# Mutating a minibinder against the phosphocarrier protein HPr

A histidine on a helix, with two leucines close by, marks this site on the phosphocarrier protein HPr from Thermoproteota. Its ring offers both a flat face for packing and nitrogens for hydrogen bonding. The binder is a helical miniprotein of 88 residues.

Target sequence: MARKRTAVKLMNELGLSGRAASLFVETARKFKSHIIVQKDGEKADAKNLHKVLSLHAECGHTIVITAEGPDAEEAVSELVSLVKNRFGEMKKFRM

Starting binder: SKMERFERVFYEILMEGKKIESAEELFKAASKKAGSDEFSKAYKKLSKKPDSLKLFERLLKRAQRVAKKKPEFAGDSAYDLAYIAASQ

Modelled complex:
């Protein structure tokens, strides 16, 4: 059983809300691991959009993603990548 | 779909720019604009769930601010409101 935890800063305009939150949750649901997303000590099941929205995690806030399970490393890697790519909102041209 | 109808109507209301003070006021305006009791039925369900209602009203305040200052993101704010409304 693997466990992985990483902090990442939200840089997209609406943070973890709107379609960004939906995409985050959709992505988390692809993995078998149990995944928790936290902001300021508040925890949410990353596979539950209502709970994720209730974090009220905004642009500039740091979230902590913790996954535990057989694909925990892959789950965190993909979710962190999604956050770092700003959920596709502000891509700069060049690939 | 119910989600898409709620999103469209909430988006239109947000973009009109009139200040909406509560969830009840938003759903009344939506019901009138759509000509349907679909929104009043959704509000009745939402109003019975204090945590969901509280989340909705906080998102509504943010959505109005977003629509005014950054209208290109108003659709995403309408999406949040529609999600909560349709998932009751």

At the start, binder helix 4 meets the histidine, target H50, through S52 and L55, while its R58 lies against target H56 and its R62 reaches target L14 and S17. Helix 5 contributes F73, D76, Y79, D80 and Y83. Binder K70 and E7 form salt bridges with target E13 and R19, respectively.

All structures and binding outcomes here are a model's predictions, not measurements. Each candidate is built from the incumbent, the best design so far, and compared with it.

## R58→Q, Y79→L and D80→T

With R58→Q, Y79→L and D80→T, the modelled interface holds about level. Q58 adds a hydrogen bond to target H56, and T80 keeps the bond to the target's G18 backbone. L79 still touches target R19 but loses G18 and S22, having no hydroxyl to offer the serine. Gains and losses may cancel, and the starting design stays the incumbent.

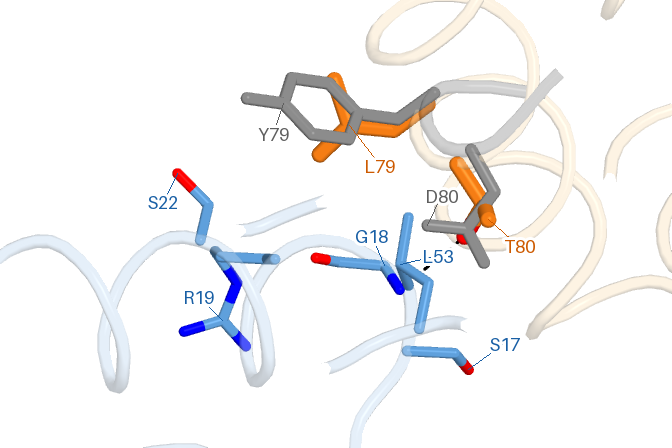
D80→T and Y79→L near target S17, G18, R19, S22 and L53, with old side chains gray, new ones orange and target residues blue. Dashes in these pictures mark polar contacts in a single prediction; only those that persist from model to model count as bonds in the text.

## R58→T and Y83→R

Pairing R58→T with Y83→R makes the modelled interface deteriorate sharply. T58 still meets target H56, but where the tyrosine covers target L49, H50 and L53, R83 reaches only L49. A flexible, charged side chain probably suits this largely nonpolar patch poorly, although the two mutations are not separated.

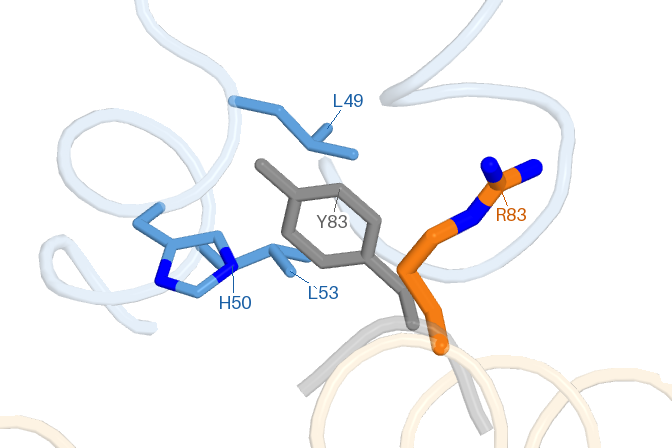
Y83→R beside target L49, H50 and L53.

## R62→L

On its own, R62→L causes the modelled interface to deteriorate. The arginine rests on target L14 and hydrogen-bonds to both its backbone and target S17, whereas leucine only grazes S17. This target loop appears to need the reach and hydrogen-bond donors that leucine lacks.

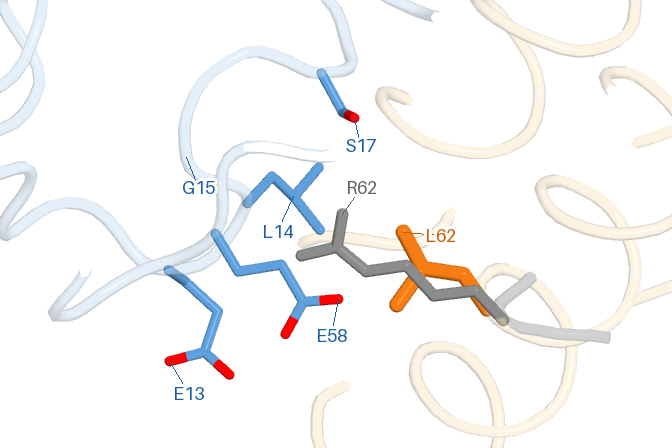
R62→L with target E13, L14, G15, S17 and E58.

## R58→E and I84→Y

The modelled interface deteriorates greatly under R58→E and I84→Y. In the incumbent, R58 lies against target H56 and I84 skims target H50 and L53. The candidate cannot be placed on the target with confidence, so contacts cannot show whether the reversed charge or the bulkier ring is responsible.

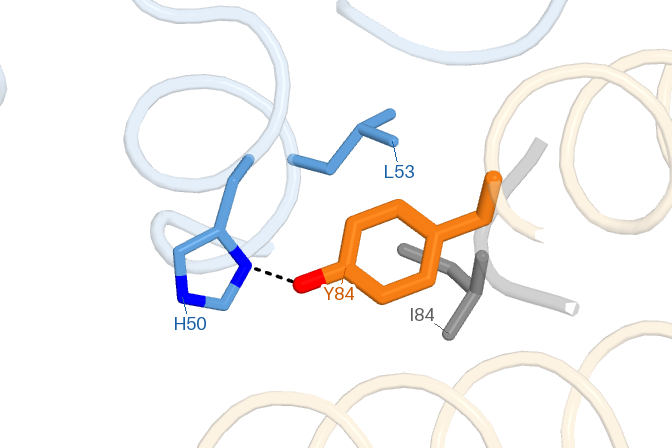
I84→Y near target H50 and L53.

## F6→Y, K18→E and S52→D

F6→Y, K18→E and S52→D leave the modelled interface essentially unchanged. Binder positions 6, in helix 1, and 18, in a loop, have no lasting contact with the target before or after. D52 preserves serine's hydrogen bond to target H50 and adds some packing, with no evident net benefit. None is carried forward.

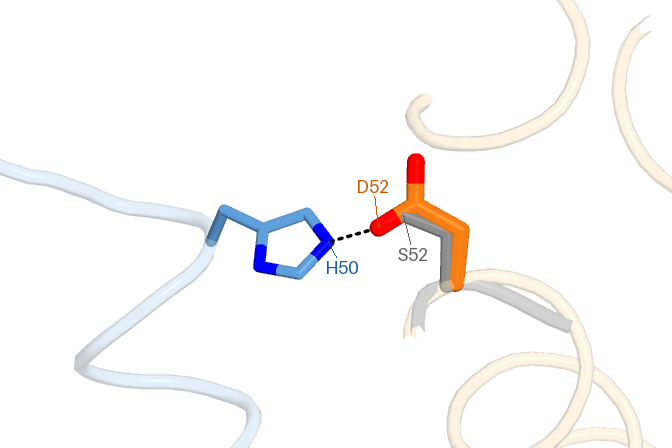
S52→D next to target H50.

## E7→A, K70→D and F73→A

A large deterioration of the modelled interface follows E7→A, K70→D and F73→A. A7 gives up the salt bridge to target R19. D70 pairs with target K92 but puts a negative charge near target E13, the lysine's former partner. A73 retains little of the ring's contact with target E13 and L14. New contacts elsewhere, with target M95 and E58, apparently fail to compensate.

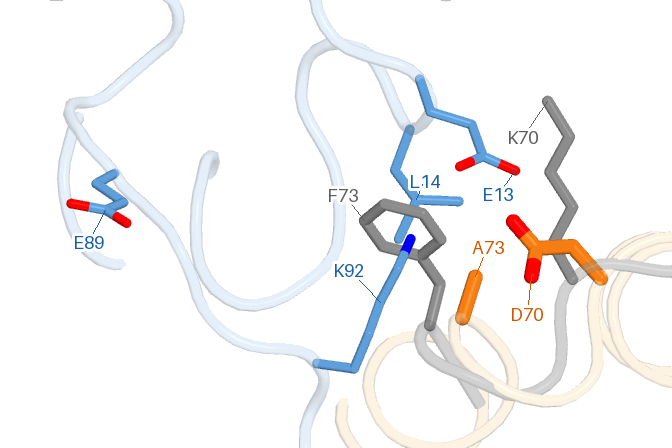
F73→A and K70→D among target E13, L14, E89 and K92.

## E25→D and Y83→F

With E25→D and Y83→F, the modelled interface improves. Position 25, in binder helix 2, makes no stable target contact, and F83 covers target L49, H50 and L53 just as tyrosine does. Shedding a hydroxyl beside two leucines may help, but the contacts neither explain the gain nor assign it. Both mutations enter the new incumbent.

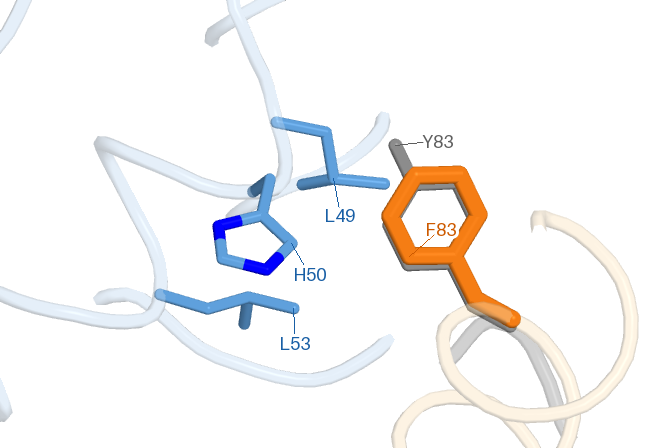
Y83→F beside target L49, H50 and L53.

## E72→Y, D76→N and D80→G

E72→Y, D76→N and D80→G, all in helix 5, make the modelled interface deteriorate severely. Y72 gains packing and backbone hydrogen bonds at target K92 and F93. However, N76 loses the bond to the target's R19 backbone, and G80 loses the bond to G18 along with packing on S17 and L53. Carboxylates suit the exposed backbone amides at the start of a helix, which may explain the cost. Glycine could also loosen helix 5.

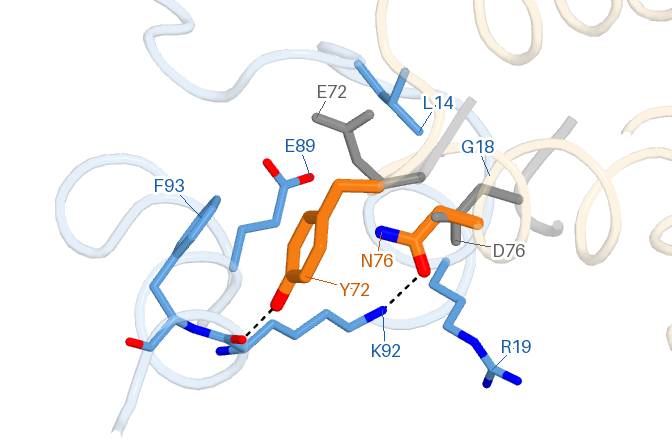
D76→N and E72→Y with target L14, G18, R19, E89, K92 and F93.

## K70→D and F73→A

When K70→D and F73→A are made with E7 intact, the modelled interface again deteriorates heavily. The mutations remove the lysine that pairs with target E13 and the ring that covers target E13 and L14. No reliable binding arrangement emerges, so there are no new contacts to inspect, but the pair is damaging even without E7→A.

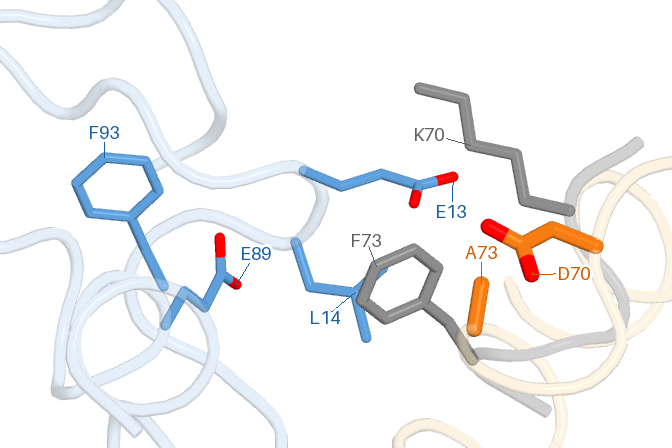
F73→A and K70→D near target E13, L14, E89 and F93.

## S52→E

The modelled interface deteriorates with S52→E alone. Glutamate lies against target H50 but loses serine's hydrogen bond to it, and binder I84 also slips off that histidine. Since the shorter aspartate keeps the bond in an earlier candidate, length seems a likelier problem than charge.

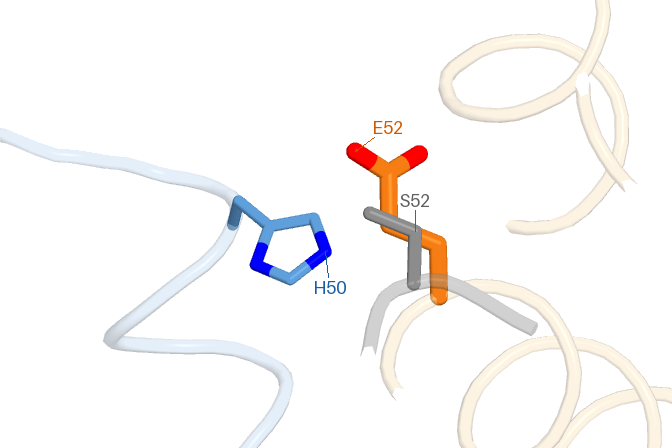
S52→E next to target H50.

## L55→Q and R58→D

L55→Q and R58→D bring a steep deterioration of the modelled interface. In the incumbent, L55 sits against target H50 and L53, and R58 against target H56. The candidate's placement is too uncertain to read contacts from. Making the leucine polar could be costly, as could an acid at 58, which also appears in the R58→E candidate.

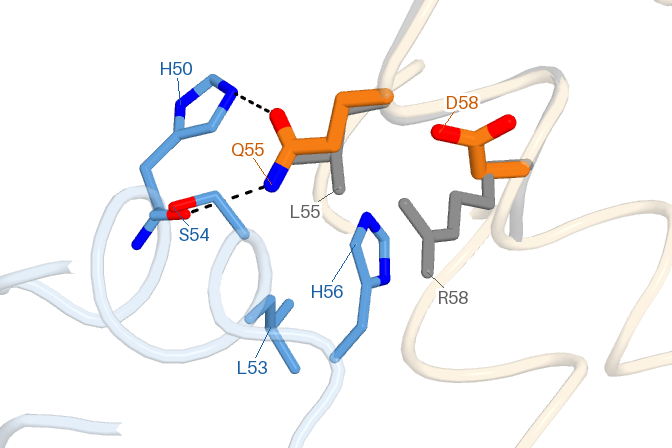
L55→Q and R58→D with target H50, L53, S54 and H56.

## K44→A, S52→E and S77→M

Combining K44→A, S52→E and S77→M improves the modelled interface. A44, in helix 3, has no steady partner on the target, and E52 again trades its hydrogen bond with target H50 for packing. M77 reaches target L14, a nonpolar contact that serine does not make. Because S52→E alone is unfavorable, the gain probably depends on its companions, plausibly the methionine, though neither is tested singly. All three pass into the incumbent.

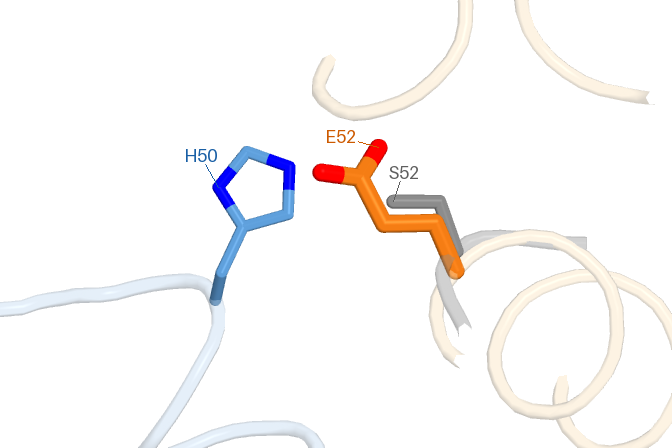
S52→E, one of this candidate's mutations, beside target H50.

## K70→S

After K70→S, the modelled interface deteriorates. From its loop, the lysine both lies along target E13 and forms a salt bridge with it, while the short, neutral serine hardly reaches it. This single mutation supports a need for a long, positive side chain here, consistent with both K70→D candidates.

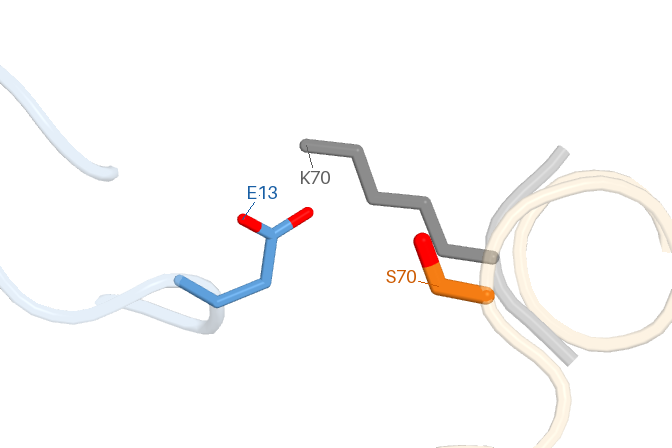
K70→S opposite target E13.

## A74→L and D80→A

The candidate carrying A74→L and D80→A sees its modelled interface deteriorate. Position 74 has no regular target contact either way. A80 loses the hydrogen bond to the target's G18 backbone and only brushes S17 and L53, while nearby binder D76 loses packing on target L14 and G18. As with glycine, the missing hydrogen-bond acceptor at 80 is a likely cause.

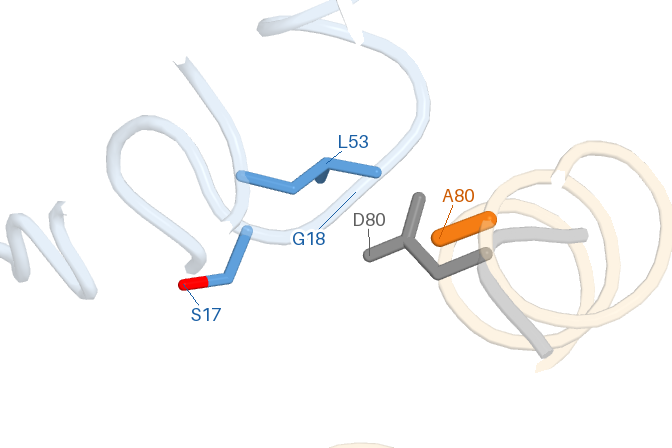
D80→A near target S17, G18 and L53.

## R62→V and S87→M

With R62→V and S87→M, the modelled interface deteriorates by a wide margin. Valine loses the arginine's hydrogen bonds to target L14 and S17 and its packing on L14 and E58. Neither residue at 87 engages the target consistently. The earlier R62→L result points toward position 62, though M87 may add to the damage.

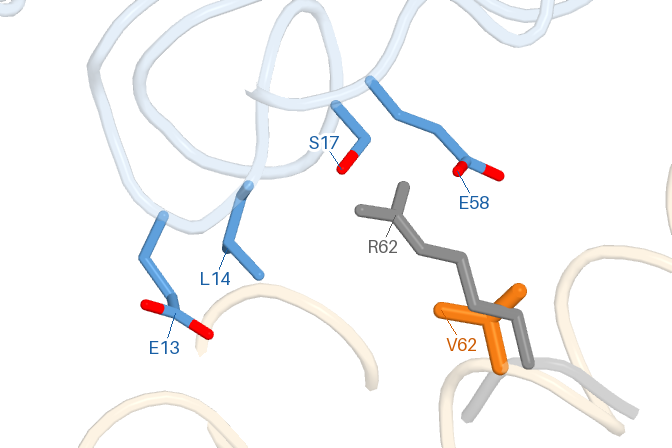
R62→V with target E13, L14, S17 and E58.

## R58→L, Y79→Q and F83→T

R58→L, Y79→Q and F83→T leave the modelled interface about where it is. L58 still lies against target H56, suggesting that this contact needs no positive charge. Q79 keeps the hydrogen bond to target S22 and adds one to the G18 backbone. T83 retains only target L49, but binder I84 regains target H50 and binder D80 bonds to target S17. These changes may offset one another, and the incumbent stands.

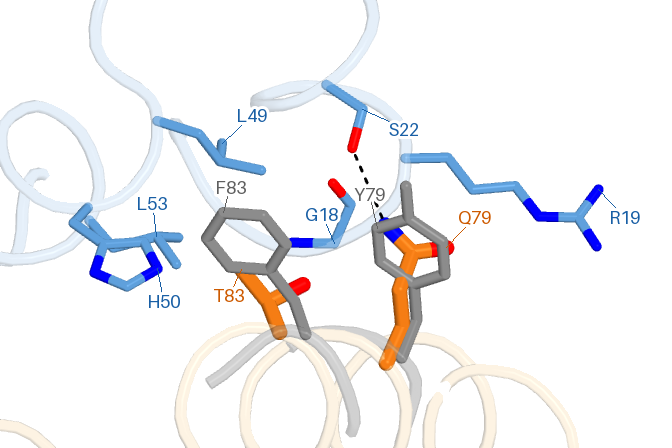
F83→T and Y79→Q among target G18, R19, S22, L49, H50 and L53.

## F83→S

The single mutation F83→S improves the modelled interface. Serine gives up the ring's packing on target L49, H50 and L53 and instead makes hydrogen bonds with H50, including one involving backbone. Binder I84 also settles against that histidine. A small polar residue may let helix 5 approach H50 more closely, outweighing the lost nonpolar contact. The mutation is kept.

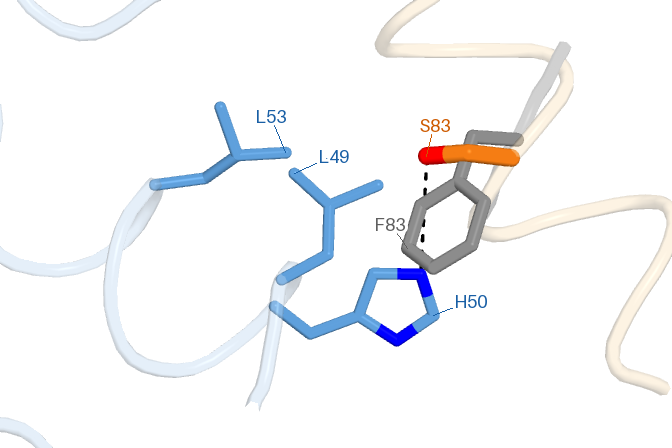
F83→S beside target L49, H50 and L53.

## The design with E25→D, K44→A, S52→E, S77→M and Y83→S

This last incumbent is the best design overall, with a confidently predicted interface that is greatly improved over the start.

Final binder: SKMERFERVFYEILMEGKKIESAEDLFKAASKKAGSDEFSKAYAKLSKKPDELKLFERLLKRAQRVAKKKPEFAGDMAYDLASIAASQ

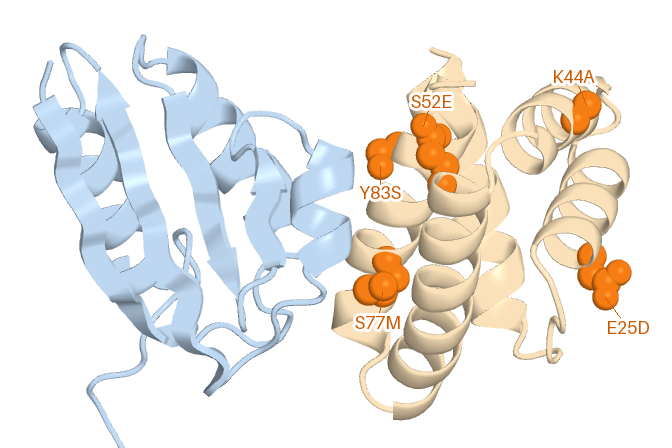
The whole final complex, with the target pale blue, the binder pale orange and side chains that differ from the start as orange spheres.

## What this target wants from a binder

Along the target loop from E13 to G18, the predictions favor long basic side chains: binder K70 to pair with E13, and binder R62 to hydrogen-bond to L14 and S17. Each is supported by a single mutation. Evidence from combined mutations also favors a ring at binder 73 over target E13 and L14, and hydrogen-bond acceptors such as D76 and D80 facing the target backbone at G18 and R19.

Around target H50, the predictions favor a small hydrogen-bonding serine at binder 83, with nonpolar L55 and I84 supplying the packing. Binder 58, against target H56, and 79, near target S22, seem more tolerant, each accepting leucine or glutamine in combinations. E52 and M77 are retained but are not among the final interface's contacts, so their roles remain uncertain.

The predictions argue against shortening binder R62 or K70 and, less directly, against acids at 58 or 70, a polar residue at 55, arginine at 83, and cutting 73 or 80 down to a minimal side chain.